Side-chain edits in a minibinder against a nucleotidyltransferase domain protein

The target is a polymerase beta nucleotidyltransferase domain-containing protein from Hyphomicrobiales.

Target sequence: MQALFETEERRFADILAAVKECASLFGDKVVAAWIFGSVARGEDNATSDLDVALIADAPDIETIQNESIDFLTAKGEELSFSPSISTLSIADLKRLRQSDDPLWQAFLNEGLVVFGLRPESITM

Starting binder sequence: SVMRFMRDAKRELRRLGTLEDVKRLAPEKGRAFVRYVAEAAAAGDKDAQGPTPVTIAVFNQYLQGAVRRFARRERRRAQ

The two are predicted to dock like this:
């Protein structure tokens, strides 16, 4: 029991570290990375995706999305998770906030900040 | 709801075993989502009347990502 719980805690810590490492690949272009959804709520199961939001302060959203998918897919094979990555511009994030979109509420209320700024700090 | 539609679609796509199935089903889910959002907005669902272009873009990113993940997996197997 103790060793099993410690193994899962270590795996989760390694997952968080992988997401942080992914975000830092892009220098100043990525200003935040958040985990949200069922994993952030502690409600995940074996079939749950790891929902990751990357917030970009740069126009090359597609490149960031593709490279982060490649990086985190490899990590997911190693650490047993399936990444689901959403890369949003700061402007997109502000649009979600302005309409009080359910996705904005998910970031604000349940987002685990793995890298960079909190949701409310970016959308000031 | 918009969030439930996306969650259910993600679950379905994750269960697929081949690149061919994902390439076939992903575009169908994209079109279905656009139709769902349009119908929900016409029916007065406020969740569908918000920043719909952003939410559609987020869902399209997921769909493209799913295809990319399966294609990468198949390329590695061929090496």
């Amino acid at each position: 029991m103790q060793a099993l719980f410690e193994t899962e805690e270590r795996r989760f810590a390694d997952i968080l570290a992988a997401v942080k490492e992914c975000a830092s690949l892009f220098g100043d272009k990525v200003v935040a990375a958040w985990i949200f959804g069922s994993v952030a709520r502690g409600e995940d199961n074996a079939t749950s995706d790891l929902d990751v939001a990357l917030i970009a302060d740069a126009p090359d959203i597609e490149t960031i999305q593709n490279e982060s998918i490649d990086f985190l897919t490899a990590k997911g094979e190693e650490l047993s998770f399936s990444p689901s990555i959403s890369t949003l511009s700061i402007a997109d994030l502000k649009r979600l906030r302005q309409s009080d979109d359910p996705l904005w509420q998910a970031f604000l209320n349940e987002g685990l900040v793995v890298f960079g700024l909190r949701p409310e700090s970016i959308t000031m | 709801s918009v969030m439930r539609f996306m969650r259910d679609a993600k679950r379905e796509l994750r269960r697929l075993g081949t690149l061919e199935d994902v390439k076939r089903l992903a575009p169908e889910k994209g079109r279905a989502f656009v139709r769902y959002v349009a119908e929900a907005a016409a029916a007065g669902d406020k969740d569908a009347q918000g920043p719909t272009p952003v939410t559609i873009a987020v869902f399209n990113q997921y769909l493209q990502g799913a295809v990319r993940r399966f294609a990468r997996r198949e390329r590695r197997r061929a090496q």

All structures and binding changes described here are computational predictions, not experimental observations.

1. Y62Q is strongly favored by the calculation over the starting design. In binder helix 4, the tyrosine rests against target S84, whereas glutamine hydrogen-bonds to target S86. Binder T55 also gains a hydrogen bond to target D101. A flexible amide probably suits this polar strand better than a bulky ring. The variant becomes the parent, the running best on which edits are made and judged.

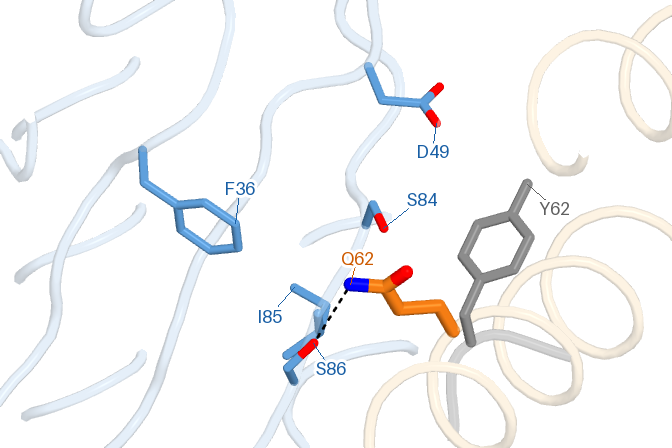
Y62Q near target S84 and S86, with the old side chain gray, the new one orange and target residues blue. Each close-up shows one of several predicted models, with close polar atoms joined by dashes; the discussion ignores those that don't recur across predictions.

2. V54K scores far below the parent and is discarded. The helix 4 valine sits against target D92, R95 and L96. With lysine, the binder cannot be placed reliably, so its contacts are unknown. A long, charged side chain may fit poorly where a compact hydrophobic one meets the target helix.

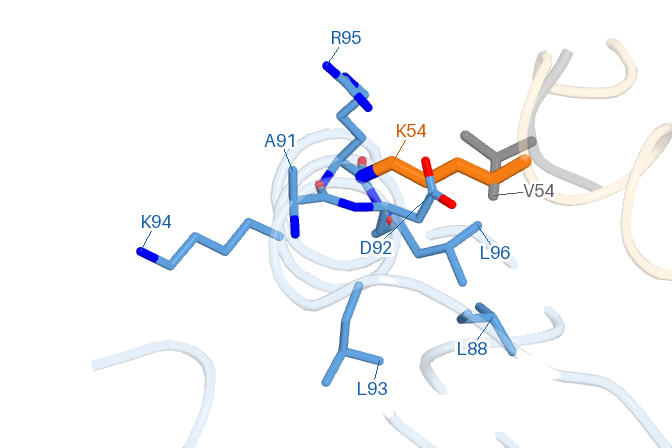
V54K laid onto the parent's pose, beside target D92, R95 and L96.

3. R69S is expected to be a much stronger binder and is carried forward. The helix 4 arginine contacts target T73 and P83, hydrogen-bonding to the latter's backbone. Serine both touches and hydrogen-bonds to target T73, while binder R73 gains contact with target E77. The short side chain may let the two helices settle together.

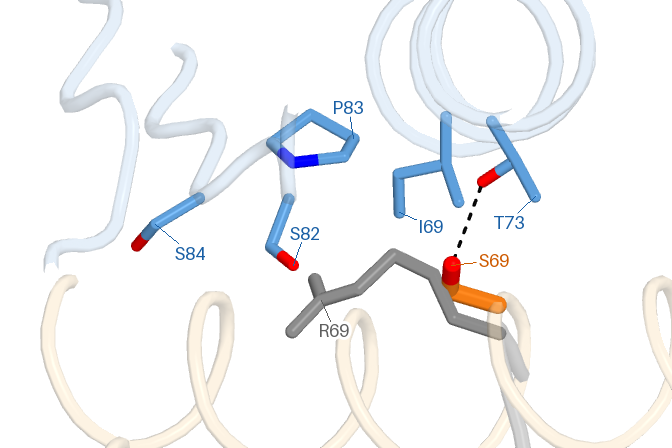
R69S with target T73 and P83.

4. Q62S ranks worse, so the parent keeps glutamine. Serine loses the hydrogen bond to target S86 and only grazes target Q65, I85 and S86. Taken with the tyrosine result, this suggests that the position needs a slender polar side chain long enough to reach the strand.

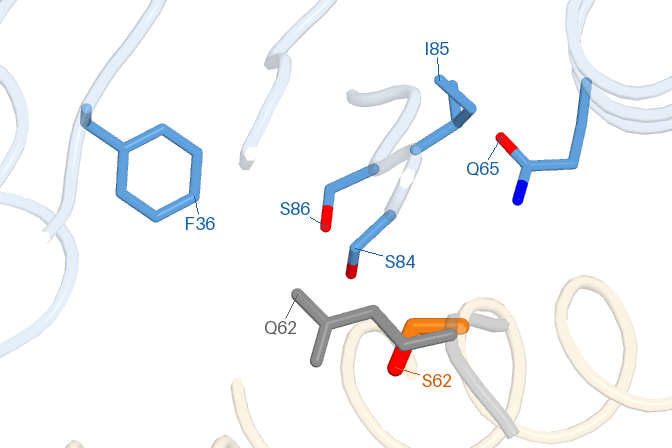
Q62S beside target Q65, I85 and S86.

5. The calculation strongly disfavors R11L, and it is dropped. In binder helix 1, arginine only brushes the target loop at N45, T47 and S48, while leucine makes steady contact with target T47. These contacts do not explain the result. Losing a positive charge near the acidic target D49 is one possible cause.

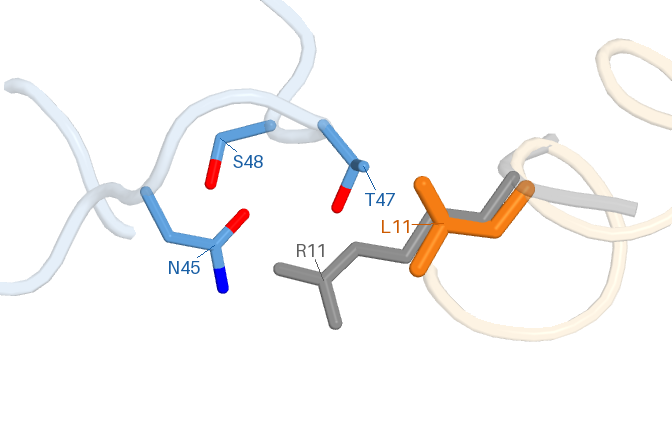
R11L at target N45, T47 and S48.

6. V67I ranks about level with the parent and is not adopted. Neither side chain at this helix 4 position holds a lasting contact with the target, which probably explains the tolerance. A few contacts shift elsewhere without a clear net effect.

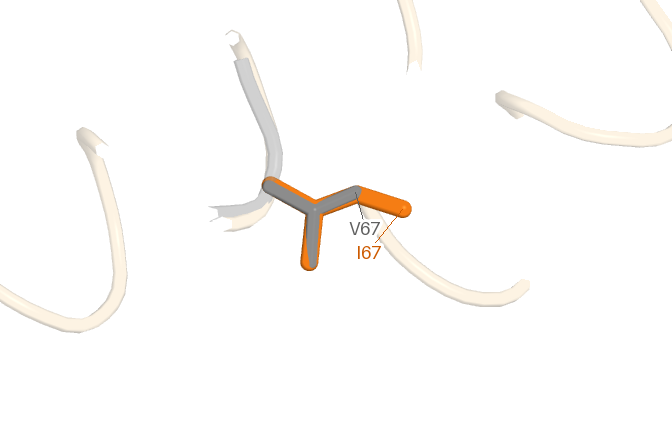
V67I, with no target residue near enough to draw.

7. G65M is predicted to destabilize the complex greatly, and glycine stays. In the parent, this helix 4 position lies just within reach of target I69. The variant yields no trustworthy bound arrangement. Plausibly, the helix passes too close to the target here to accommodate methionine.

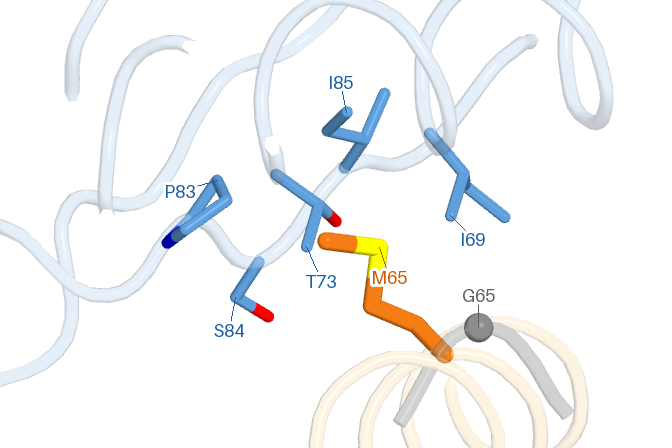
G65M among target I69, T73 and I85.

8. With R76H, predicted binding is essentially unchanged, and the parent stands. Arginine, near the end of helix 4, forms a salt bridge with target E77. Histidine stays against that glutamate and hydrogen-bonds to it, apparently an adequate substitute for the charge pair.

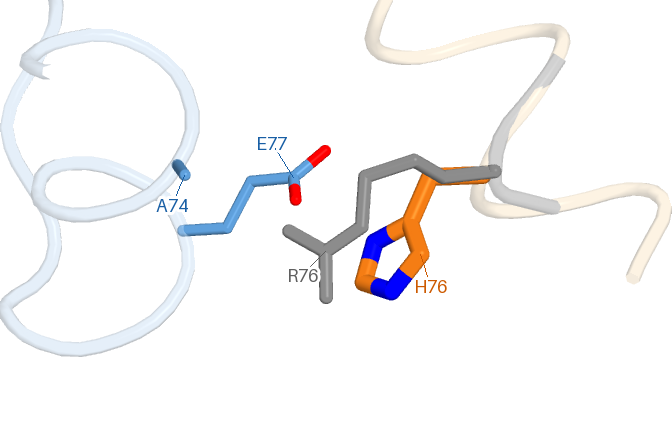
R76H near target A74 and E77.

9. M3W ranks far worse and is set aside. Both methionine and tryptophan reach from helix 1 to target P102 and L103, and binder K10 even gains a salt bridge to target D49. The contacts leave the loss unexplained, though a rigid indole may fit this hydrophobic patch less comfortably than flexible methionine.

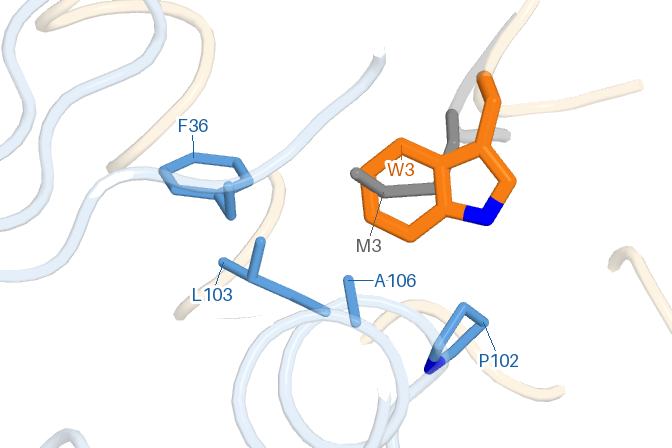
M3W with target P102 and L103.

10. S69T scores below the parent, which retains serine. Threonine preserves both the contact and the hydrogen bond with target T73. Farther along helix 4, however, binder R72 loses contact with target D70, and binder R73 with target E77. The extra methyl may nudge the helix away, consistent with serine also outranking the larger arginine.

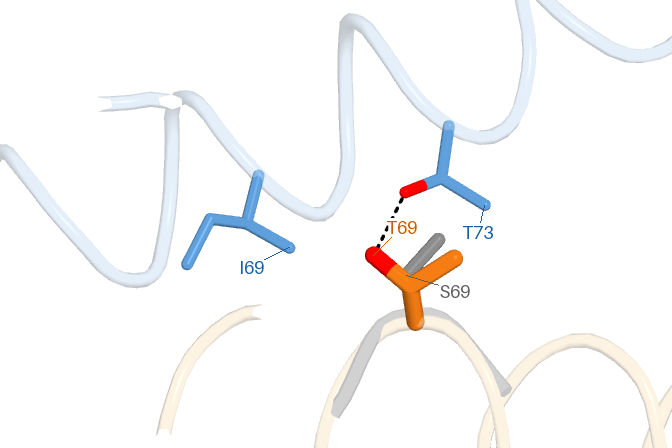
S69T beside target I69 and T73.

11. R11T is expected to be a much weaker binder and is not kept. Arginine's light touch on the target loop gives way to no persistent contact. Binder M3 also loses target P102, and binder R76 loses its close fit against target E77. Since both a hydrophobic and a polar replacement fare poorly, arginine's charge or length may matter more than its sparse contacts suggest.

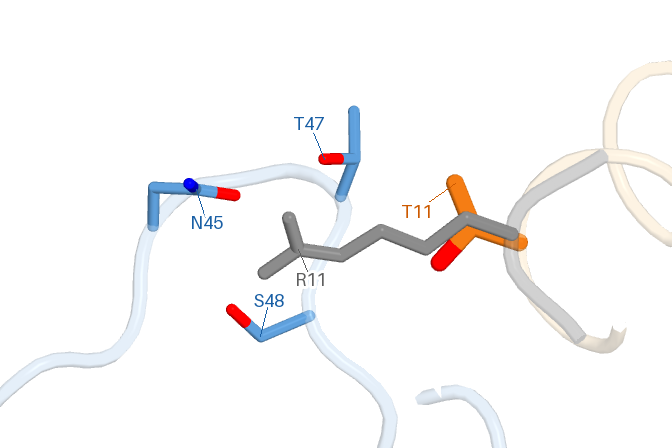
R11T near target N45, T47 and S48.

12. R68Y is heavily disfavored by the calculation, so arginine remains. From helix 4, it lies against target N66 and I69, hydrogen-bonds to the N66 backbone and forms a salt bridge with target D70. Tyrosine contacts target I69, D70 and T73, but gives up the backbone bond and trades the salt bridge for a hydrogen bond. The ring's contacts apparently cannot repay those losses.

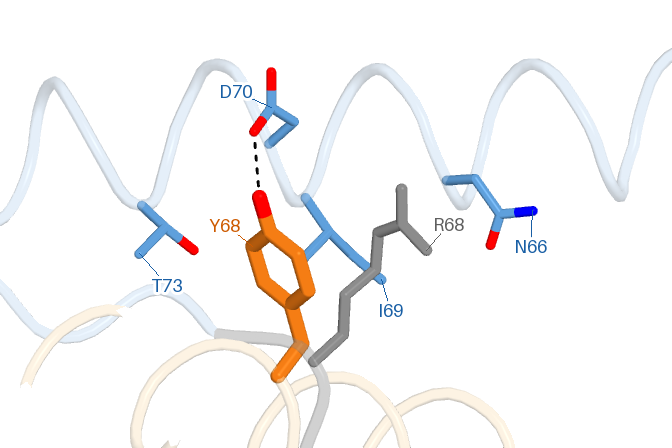
R68Y with target N66, I69, D70 and T73.

13. T52Q falls far below the parent in the ranking and is rejected. This binder loop threonine nestles against target D101 and hydrogen-bonds to it through both backbone and side chain. The variant's placement is too uncertain to interpret. A short hydroxyl side chain probably allows a paired grip on the aspartate that the longer glutamine cannot reproduce.

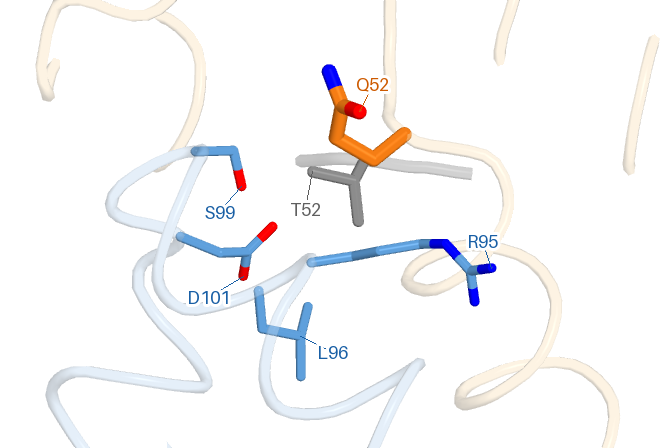
T52Q near target S99 and D101.

14. For Q61S, the prediction is a much less stable complex, and the parent is unchanged. The helix 4 glutamine lies along target Q65 and hydrogen-bonds to the backbone of target T87. Serine only skims Q65 and loses that bond, presumably because it is too short to reach the strand.

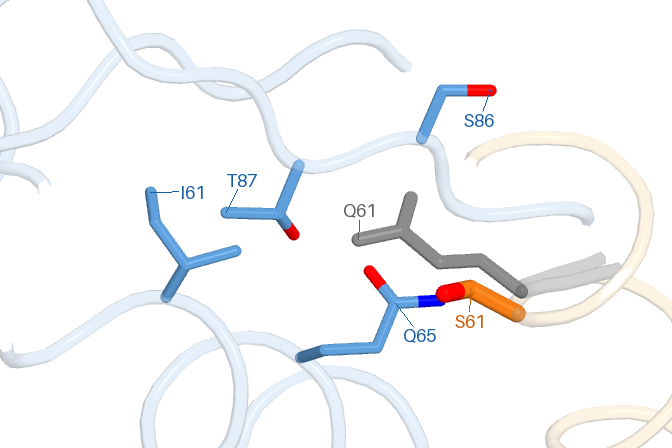
Q61S beside target Q65 and T87.

15. T55Y ranks much worse and is left behind. Both helix 4 side chains hydrogen-bond to target D101, and tyrosine also leans on it. Although some contacts appear elsewhere, binder M3 loses target P102 and L103, and binder R14 loses its hydrogen bond to the target T47 backbone. The large ring may keep its local partner at the cost of displacing helix 1.

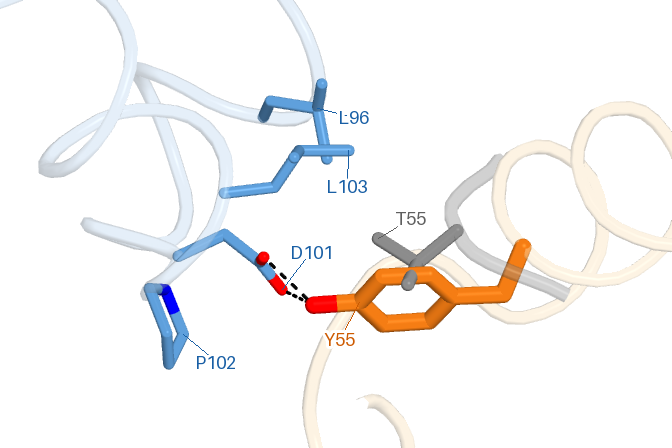
T55Y with target D101, P102 and L103.

16. P51V is predicted to stabilize the complex and is kept. The binder loop proline makes only glancing contact with target D101 and P102, whereas valine settles against P102. Binder D47 also gains contact with target P102, and binder T55 with target L103. Replacing the constrained proline may help the loop fit this hydrophobic patch.

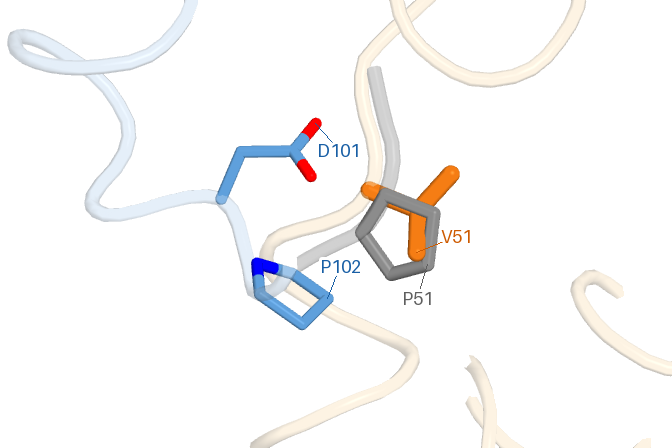
P51V beside target D101 and P102.

The best design overall is P51V/Y62Q/S69 in residue terms, carrying the edits P51V/Y62Q/R69S. It ranks far better than the start, and its interface is predicted with confidence.

Final binder sequence: SVMRFMRDAKRELRRLGTLEDVKRLAPEKGRAFVRYVAEAAAAGDKDAQGVTPVTIAVFNQQLQGAVRSFARRERRRAQ

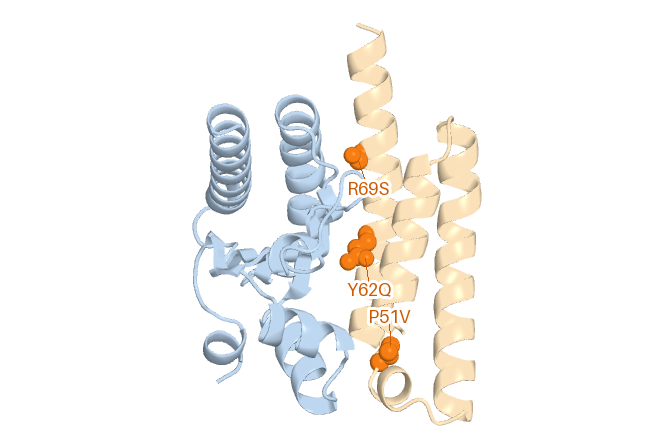
The final complex, with the target pale blue, the binder pale orange and the P51V/Y62Q/R69S side chains as orange spheres.

Against this target, the predictions favor a helix 4 whose side chains match the distance to their partners. Glutamines at binder positions 61 and 62 reach target T87 and S86, while glycine at 65 and serine at 69 suit the approach to target I69 and T73. Binder R68 pairs with target D70, and either arginine or histidine at binder position 76 serves target E77.

Around target L96 and D101 to L103, the calculation prefers modest side chains on the binder: valines at 51 and 54, hydrogen-bonding threonines at 52 and 55, and methionine at 3. In helix 1 it favors keeping R11. Binder K10 and R14 form modelled salt bridges with target D51 and D49, and binder V58 meets target L88 and L103, though no variant tests these positions.

The predictions argue against adding bulk at binder positions 3, 52, 54, 55, 65 and 69, shortening either glutamine, placing tyrosine at 62, or removing the arginines at 11 and 68.